# A nanobody against a bacterial YgjP-like metallopeptidase domain-containing protein

The target sequence: MRKSKPKTKAALKTLINSWAQEIKVVPKQIRVQEMRNKWASCSTSGWISFSSDLLYKSRKFQDYVIIHELLHLKIPNHGKLFKSMMNAFCPNWERAEIIFNKNSPSNK

The starting nanobody, numbered sequentially along the chain: QVQLQESGGGLVEAGGSLRLSCLGSGLISNFNAVGWFRQAPGKEREFVASIFISDGAANYADSVKGRFTISRDNAKNTVYLQMSSLKPEDTAVYYCAGDLKSGREVWGQGTQVTVSS

The two are predicted to dock like this:
Amino acid sequence: MRKSKPKTKAALKTLINSWAQEIKVVPKQIRVQEMRNKWASCSTSGWISFSSDLLYKSRKFQDYVIIHELLHLKIPNHGKLFKSMMNAFCPNWERAEIIFNKNSPSNK
Amino acid sequence: QVQLQESGGGLVEAGGSLRLSCLGSGLISNFNAVGWFRQAPGKEREFVASIFISDGAANYADSVKGRFTISRDNAKNTVYLQMSSLKPEDTAVYYCAGDLKSGREVWGQGTQVTVSS
Repeated sequence: MRKSKPKTKAALKTLINSWAQEIKVVPKQIRVQEMRNKWASCSTSGWISFSSDLLYKSRKFQDYVIIHELLHLKIPNHGKLFKSMMNAFCPNWERAEIIFNKNSPSNK
Repeated sequence: QVQLQESGGGLVEAGGSLRLSCLGSGLISNFNAVGWFRQAPGKEREFVASIFISDGAANYADSVKGRFTISRDNAKNTVYLQMSSLKPEDTAVYYCAGDLKSGREVWGQGTQVTVSS
């Protein structure tokens, strides 16, 4: 388990890249920026943006959003395979989704 | 209708090896990813390994890292799980599953692996 959550945009970007390496996906560009009504977004070209508001959320929620969006680079559908891989990388992620149900439609 | 069929299960002694096969009725290039899962009696089904079909990148559960290898053979429409250094706790029904590009998910019927001490 990681010891602390990131406190800066740069640290959050490092966490995102660490997850990309672990999941073995290669985003073309990662941005952390202010975003309205979305925690993350992904273009069809592999560019991914994450809301800087994630810095104020729990580490579990940060991991959930990061893994969920990165995995969509390879698995666009929320089937049992997607969910099982989410459980492997982020145990109890479905509970985190229920508690913090503020995901944008683009995340589902 | 696309189907997946597992084979290669059986009884093996601890420390031994087995190779499981997951054969698709259609082209495996039609999948985004294929994975192996297992379920021991009285336990929940758990993730074992997955492979992204586009680039062959693989992911493994911590419990099998270094012992199991997932691979694909596009020409044979088959995904393999090479299992080595098998332990009694690896005893389970093993399932393969695939995420189709068309948006459907397919699961095989399972193959039994039994590791004797």

Every structure and outcome here is a computed prediction; none was measured.

## CDR2 and the surface around target K74

The first variant combined S50N, D55S and D99E. In the starting binder, S50 lay against target M85, D55 formed a salt bridge with target K74, and D99 rested on target I75. With these changes, the binder's hold was predicted to loosen greatly. No reliable pose emerged, though losing the salt bridge and lengthening an acid beside hydrophobic I75 were both plausible costs.

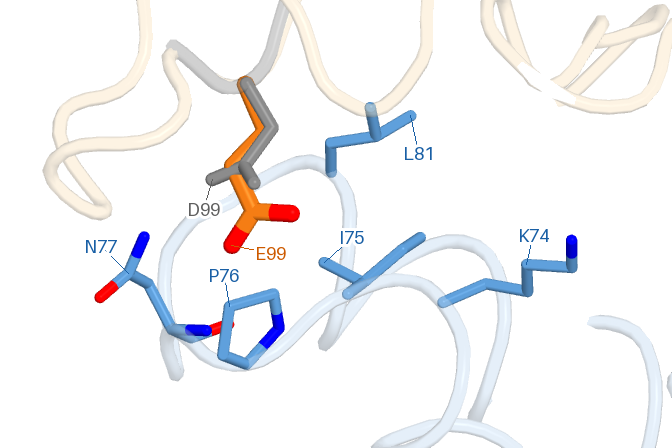
D99E laid onto the earlier pose near target I75 and N77, with the old side chain gray, the new one orange and target residues blue. Each close-up shows one of several predicted models, with close polar atoms joined by dashes; only those that persist from model to model count as bonds in the text.

Next came N32S, S54G and A58T. Binder N32 grazed target K74, P76 and N77, S54 hydrogen-bonded to target K74, and the backbone of A58 bonded to target K24. Predicted binding was far weaker than for the running best, still the starting design. The complex was too uncertain to interpret, although glycine necessarily removed the hydroxyl at 54.

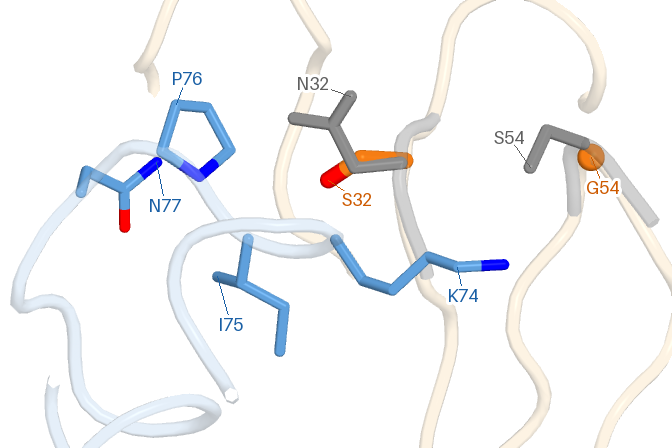
N32S and S54G beside target K74, I75, P76 and N77.

S50E, D55E and N59F changed the binder's M85 contact, its K74 salt bridge, and an asparagine that bonded to the target's I23 backbone while touching M85 and F89. Modelled recognition was much poorer, with no dependable placement. A charge beside methionine may have been unwelcome, and phenylalanine could not replace asparagine's hydrogen bond.

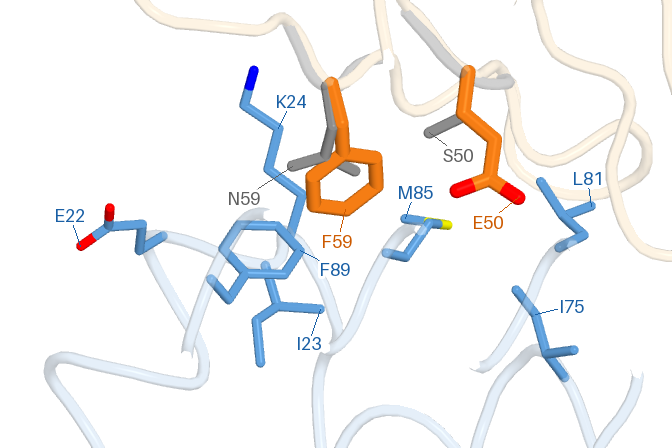
N59F and S50E laid onto the earlier pose near target I23, M85 and F89.

D55S and D99R replaced the binder's aspartates at target K74 and I75, respectively. Against the running best, the prediction was far worse. There was no trustworthy pose, but exchanging two acids for a serine and an arginine could have been a poor match for this lysine-rich surface.

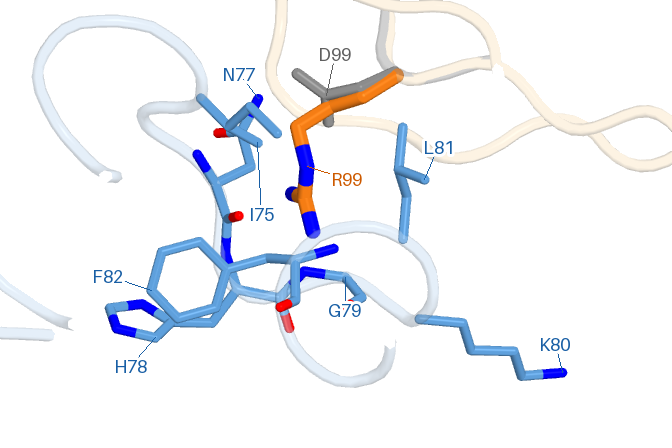
D99R laid onto the earlier pose near target I75, N77 and L81.

A33M, D55Q and A58Q altered the binder's contact with target I75, its salt bridge to K74 and its backbone bond to K24. The expected grip loosened sharply, and the binder found no convincing position. Methionine may have needed more room than I75 left, while glutamine lacked aspartate's charge.

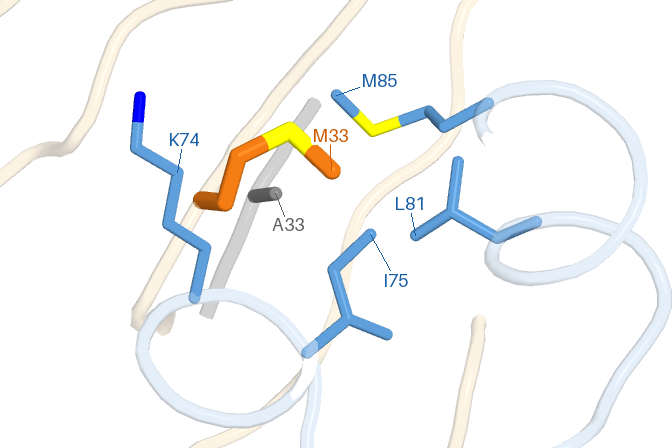
A33M beside target K74, I75, L81 and M85.

## The hydrophobic patch at target I75 and M85

F52A, N59W and E105D came together. Binder F52 sat among target V25, K74, I75 and M85, and N59 met target I23, M85 and F89. E105 lay along target G79 to L81, bonding to the K80 and L81 backbone. Computed binding fell far below the running best. No credible complex formed; removing the central aromatic ring was one likely cause.

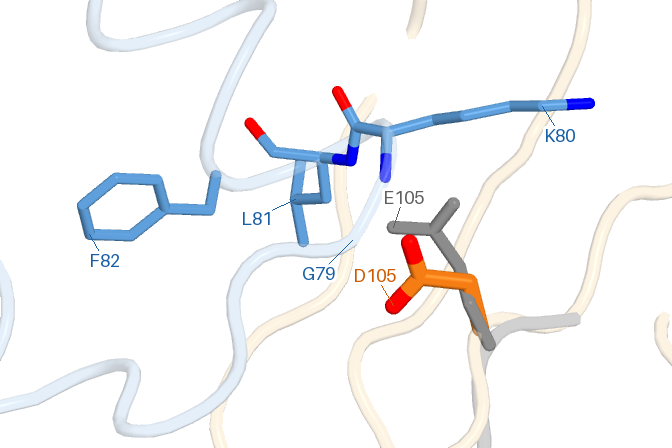
E105D laid onto the earlier pose beside target G79, K80 and L81.

A33I, A57R and A58E enlarged three binder alanines: one on target I75, one brushing K24 and one bonded to K24 through its backbone. Predicted recognition was much poorer, and the pose was unresolved. Crowding at I75, or arginine's charge near K24, may have contributed.

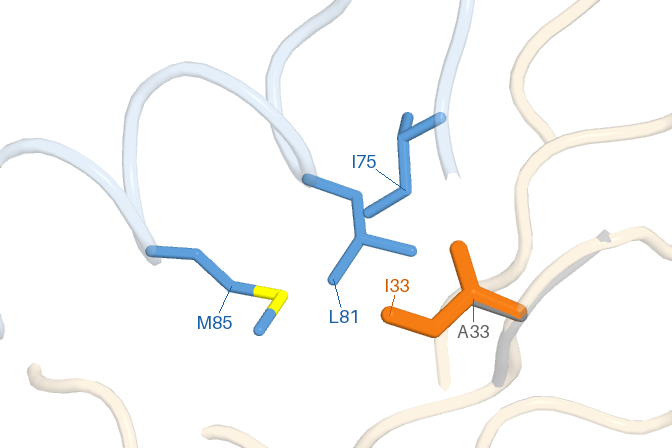
A33I laid onto the earlier pose near target I75, L81 and M85.

F52W and D99S changed the binder's ring amid target V25, K74, I75 and M85, and its acid against I75. The prediction was far better, and this variant became the running best. W52 hydrogen-bonded to the target backbone at I23 and K24 and packed against K24, V25, K74 and M85, while S99 stayed on I75. Binder N32 now bonded to the K74 backbone, and the backbone of binder G103 to target N77, although the binder's A33 contact and D55 salt bridge were lost.

Tryptophan offers a broad ring with an NH donor, which plausibly suited a greasy patch edged by exposed backbone. Serine may also have spared the cost of burying a charge. Their separate contributions were unknown.

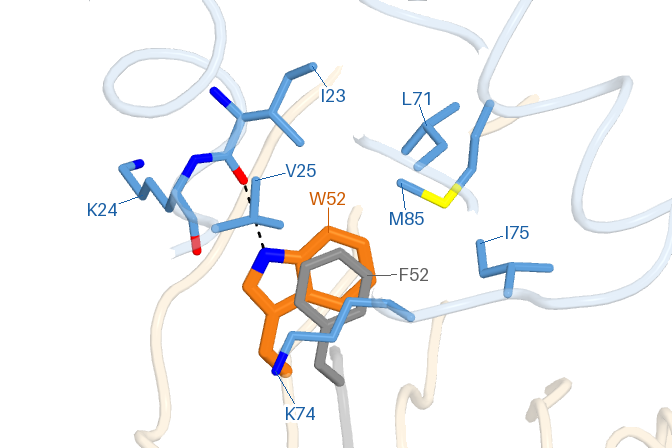
F52W among target I23, K24, V25, K74 and M85.

## CDR3 and the loop at target N77

On that new background came S50R, S99L and G103K. Binder S50 had started against target M85, S99 touched I75, and G103 made the backbone bond to N77. The predicted hold loosened greatly, leaving no reliable pose. All three replacements were bulkier and two added positive charge, either of which might have hindered a close approach.

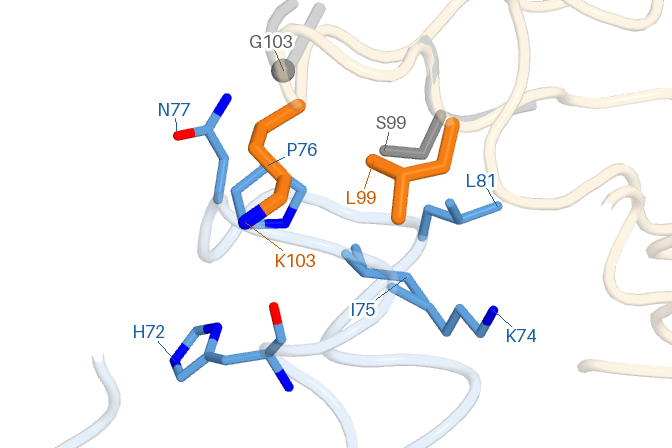
G103K and S99L laid onto the earlier pose near target I75, P76 and N77.

W52V, A58Y and S99R replaced the binder's central tryptophan, its backbone partner for target K24 and its serine on I75. Binding was expected to be far weaker than for the running best. The pose was uncertain, but valine could supply neither the indole's surface nor its donor.

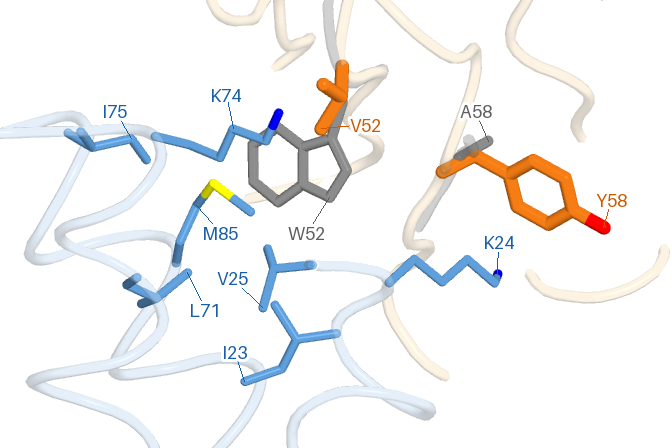
W52V and A58Y laid onto the earlier pose near target I23, K24, V25 and M85.

G103E and E105D both fell in the binder's CDR3. G103 bonded to target N77, while E105 packed on target G79 and L81 and bonded to the K80 and L81 backbone. Modelled recognition was poorer. E103 kept the backbone bond and touched target P76. D105 bonded to N77 and the L81 backbone, but lost the K80 bond and the packing. Aspartate may have been too short to lie along this stretch, though the loss of glycine could also have mattered.

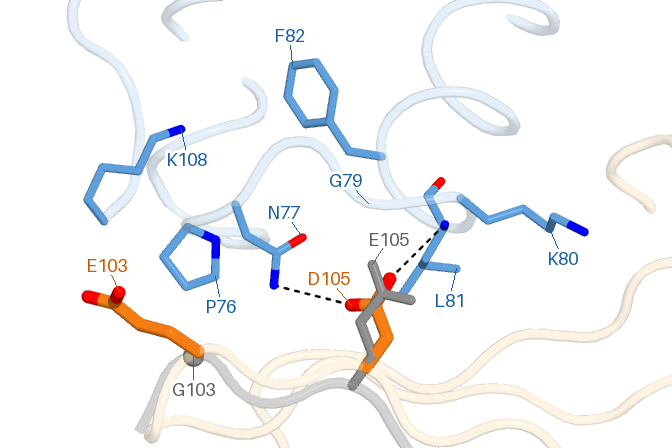
E105D and G103E beside target P76, N77, G79, K80 and L81.

## The rim at target K24 and K74

N32S, S54D and A58R followed. Binder N32 packed on target K74 and bonded to its backbone, S54 also bonded to K74, and A58 held K24 through its backbone. This variant was predicted to be better and became the running best. S32 and R58 preserved the backbone bonds, whereas D54 made no persistent contact. The contacts did not explain the gain, although an extra acid near K74 may have helped electrostatically.

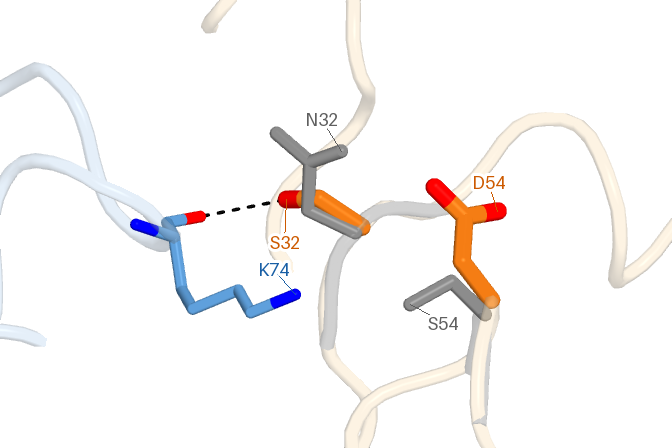
N32S and S54D beside target K74.

S32P, W52F and G103S altered the binder's bond to the target K74 backbone, its indole at I23 and K24, and its backbone bond to N77. The computed hold weakened drastically, with no dependable pose. Returning to phenylalanine removed the ring's donor, and proline, lacking both a hydroxyl and a backbone NH, probably could not stand in for serine.

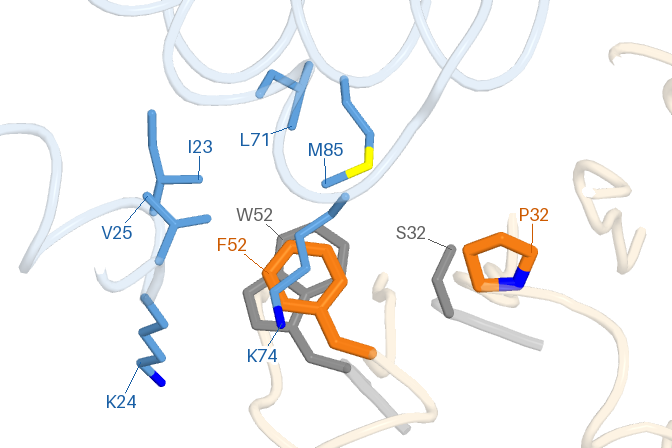
W52F and S32P near target I23, K24, V25 and K74.

## The helix face at target L81 and its adjoining loop

V34M, R58A and A97Y came next. Binder V34 had no lasting target contact, R58 bonded to K24 through its backbone, and A97 only skimmed L81. Predicted binding was tighter, making this the running best. Y97 packed on target L81, the restored A58 kept the backbone bond, and M34 made no steady contact.

The binder's framework contacts shifted too. F37 traded target M85 for K80, F47 traded target A88 for L81 and S84, and binder R45 no longer sat near the like charge of K80. Tyrosine plausibly filled space over the leucine, though the other changes may have shared the credit.

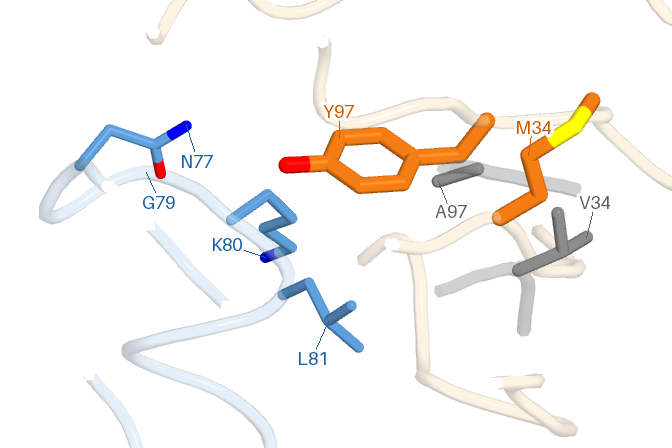
A97Y and V34M, with target N77, G79, K80 and L81.

A58G, L100R and G103N changed the binder's backbone partners for target K24 and N77, along with a leucine that grazed P76. Predicted recognition was much poorer. Yet G58 kept its bond, R100 still grazed P76, N103 packed on N77 and bonded to it and its backbone, and binder W52 gained target L71. Binder S99 lost a hydrogen bond it had by then formed with N77. The contacts hardly explained so large a drop; moving glycines in and out may have altered the loops' preferred shapes.

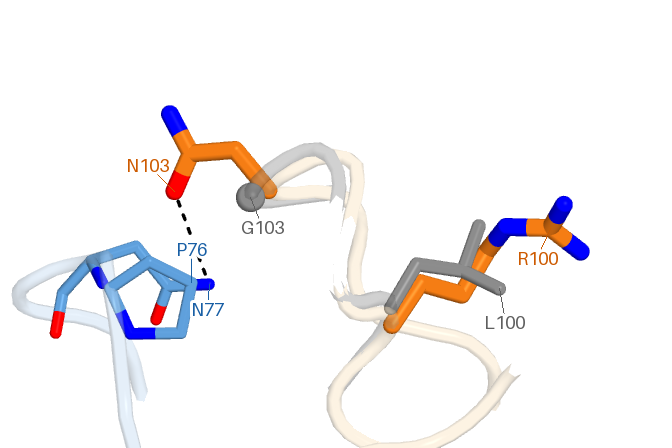
G103N and L100R beside target P76 and N77.

D54G and Y97A removed the binder's aspartate, which in the running best now formed a salt bridge with target K74, and its ring on L81. The prediction was worse. G54 made no steady contact, and A97 scarcely reached L81. Binder F37 lost target K80, and F47 returned from L81 and S84 to A88, while binder S50 and N59 picked up target M85 and F89, respectively. This reversal suggested that Y97 supported the framework packing, but the missing salt bridge could also explain the decline.

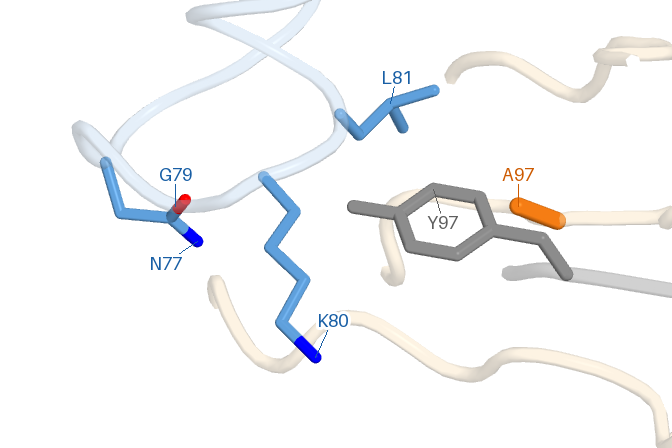
Y97A beside target G79, K80 and L81.

S32V and E105L replaced the binder's serine on the target K74 backbone and its glutamate, which lay on G79 and bonded to the K80 backbone. The expected grip loosened greatly, and no credible pose remained. Hydrocarbon side chains probably left those backbone groups without partners.

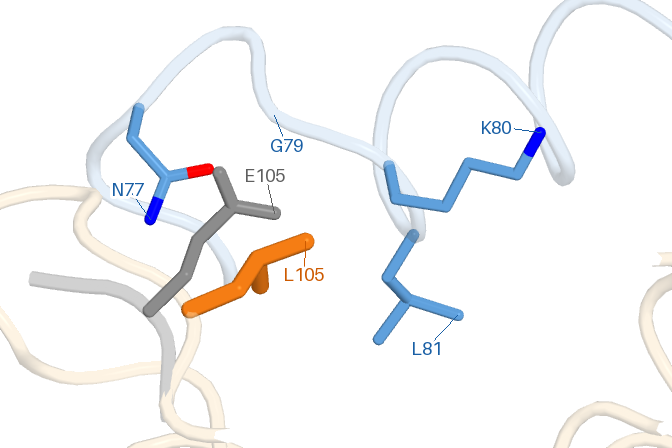
E105L laid onto the earlier pose beside target G79, K80 and L81.

Y97H, S99R and E105M changed the binder's ring on target L81, its hydrogen bond to N77 and its glutamate at G79 and K80. Computed binding was far weaker than for the running best, and the placement was unreliable. Arginine may have crowded the target loop, and methionine was a poor substitute for a carboxylate acceptor.

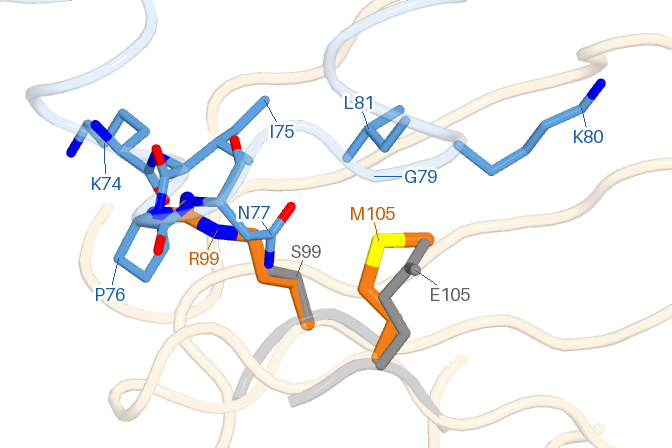
S99R and E105M laid onto the earlier pose near target N77, G79, K80 and L81.

## What this target wants from a binder

The best design overall came from the V34M, R58A and A97Y variant. It differed from the start by N32S, V34M, F52W, S54D, A97Y and D99S, and was predicted to bind far better, with a confidently modelled interface.

Its sequence: QVQLQESGGGLVEAGGSLRLSCLGSGLISNFSAMGWFRQAPGKEREFVASIWIDDGAANYADSVKGRFTISRDNAKNTVYLQMSSLKPEDTAVYYCYGSLKSGREVWGQGTQVTVSS

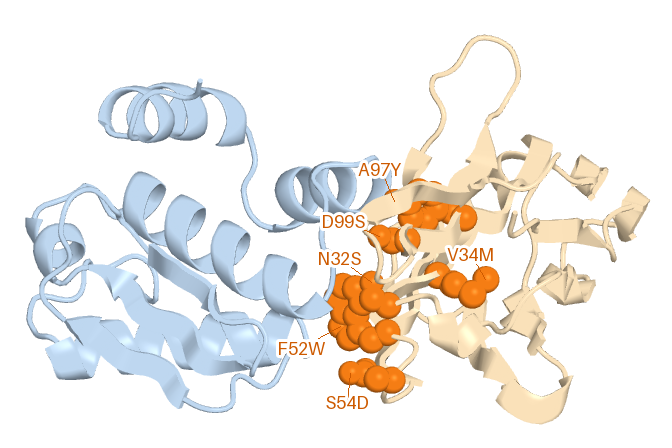
The whole final complex, target pale blue and binder pale orange, with side chains that differ from the start as orange spheres.

Every variant carried several changes, so preferences at single positions remain inferences. The predictions favored aromatic cover for the target's hydrophobic patches. Binder W52 covered target V25, I75 and M85 while bonding to the I23 and K24 backbone. Binder Y97, F37 and F47 gathered around target L81, with binder W107 against K80.

Around that core, they favored fitted polar groups on the binder: aspartates at 54 and 55, both paired with target K74 in the final model, serine at 32 for the K74 backbone, a small serine at 99 for N77, and glutamate at 105 for the K80 backbone. Binder A58 and G103 reached target K24 and N77 through their main chains. Position 58 tolerated arginine, whereas every variant replacing G103 fared worse.

The predictions argued against shrinking W52, shortening E105 or making it hydrophobic, and adding bulk at binder positions 33, 50 or 99. Those warnings rest largely on variants without a reliable pose, so they are less certain than the pattern the models favored: aromatic rings on the hydrophobic patches, acids near the lysines, and hydrogen-bond partners for exposed backbone.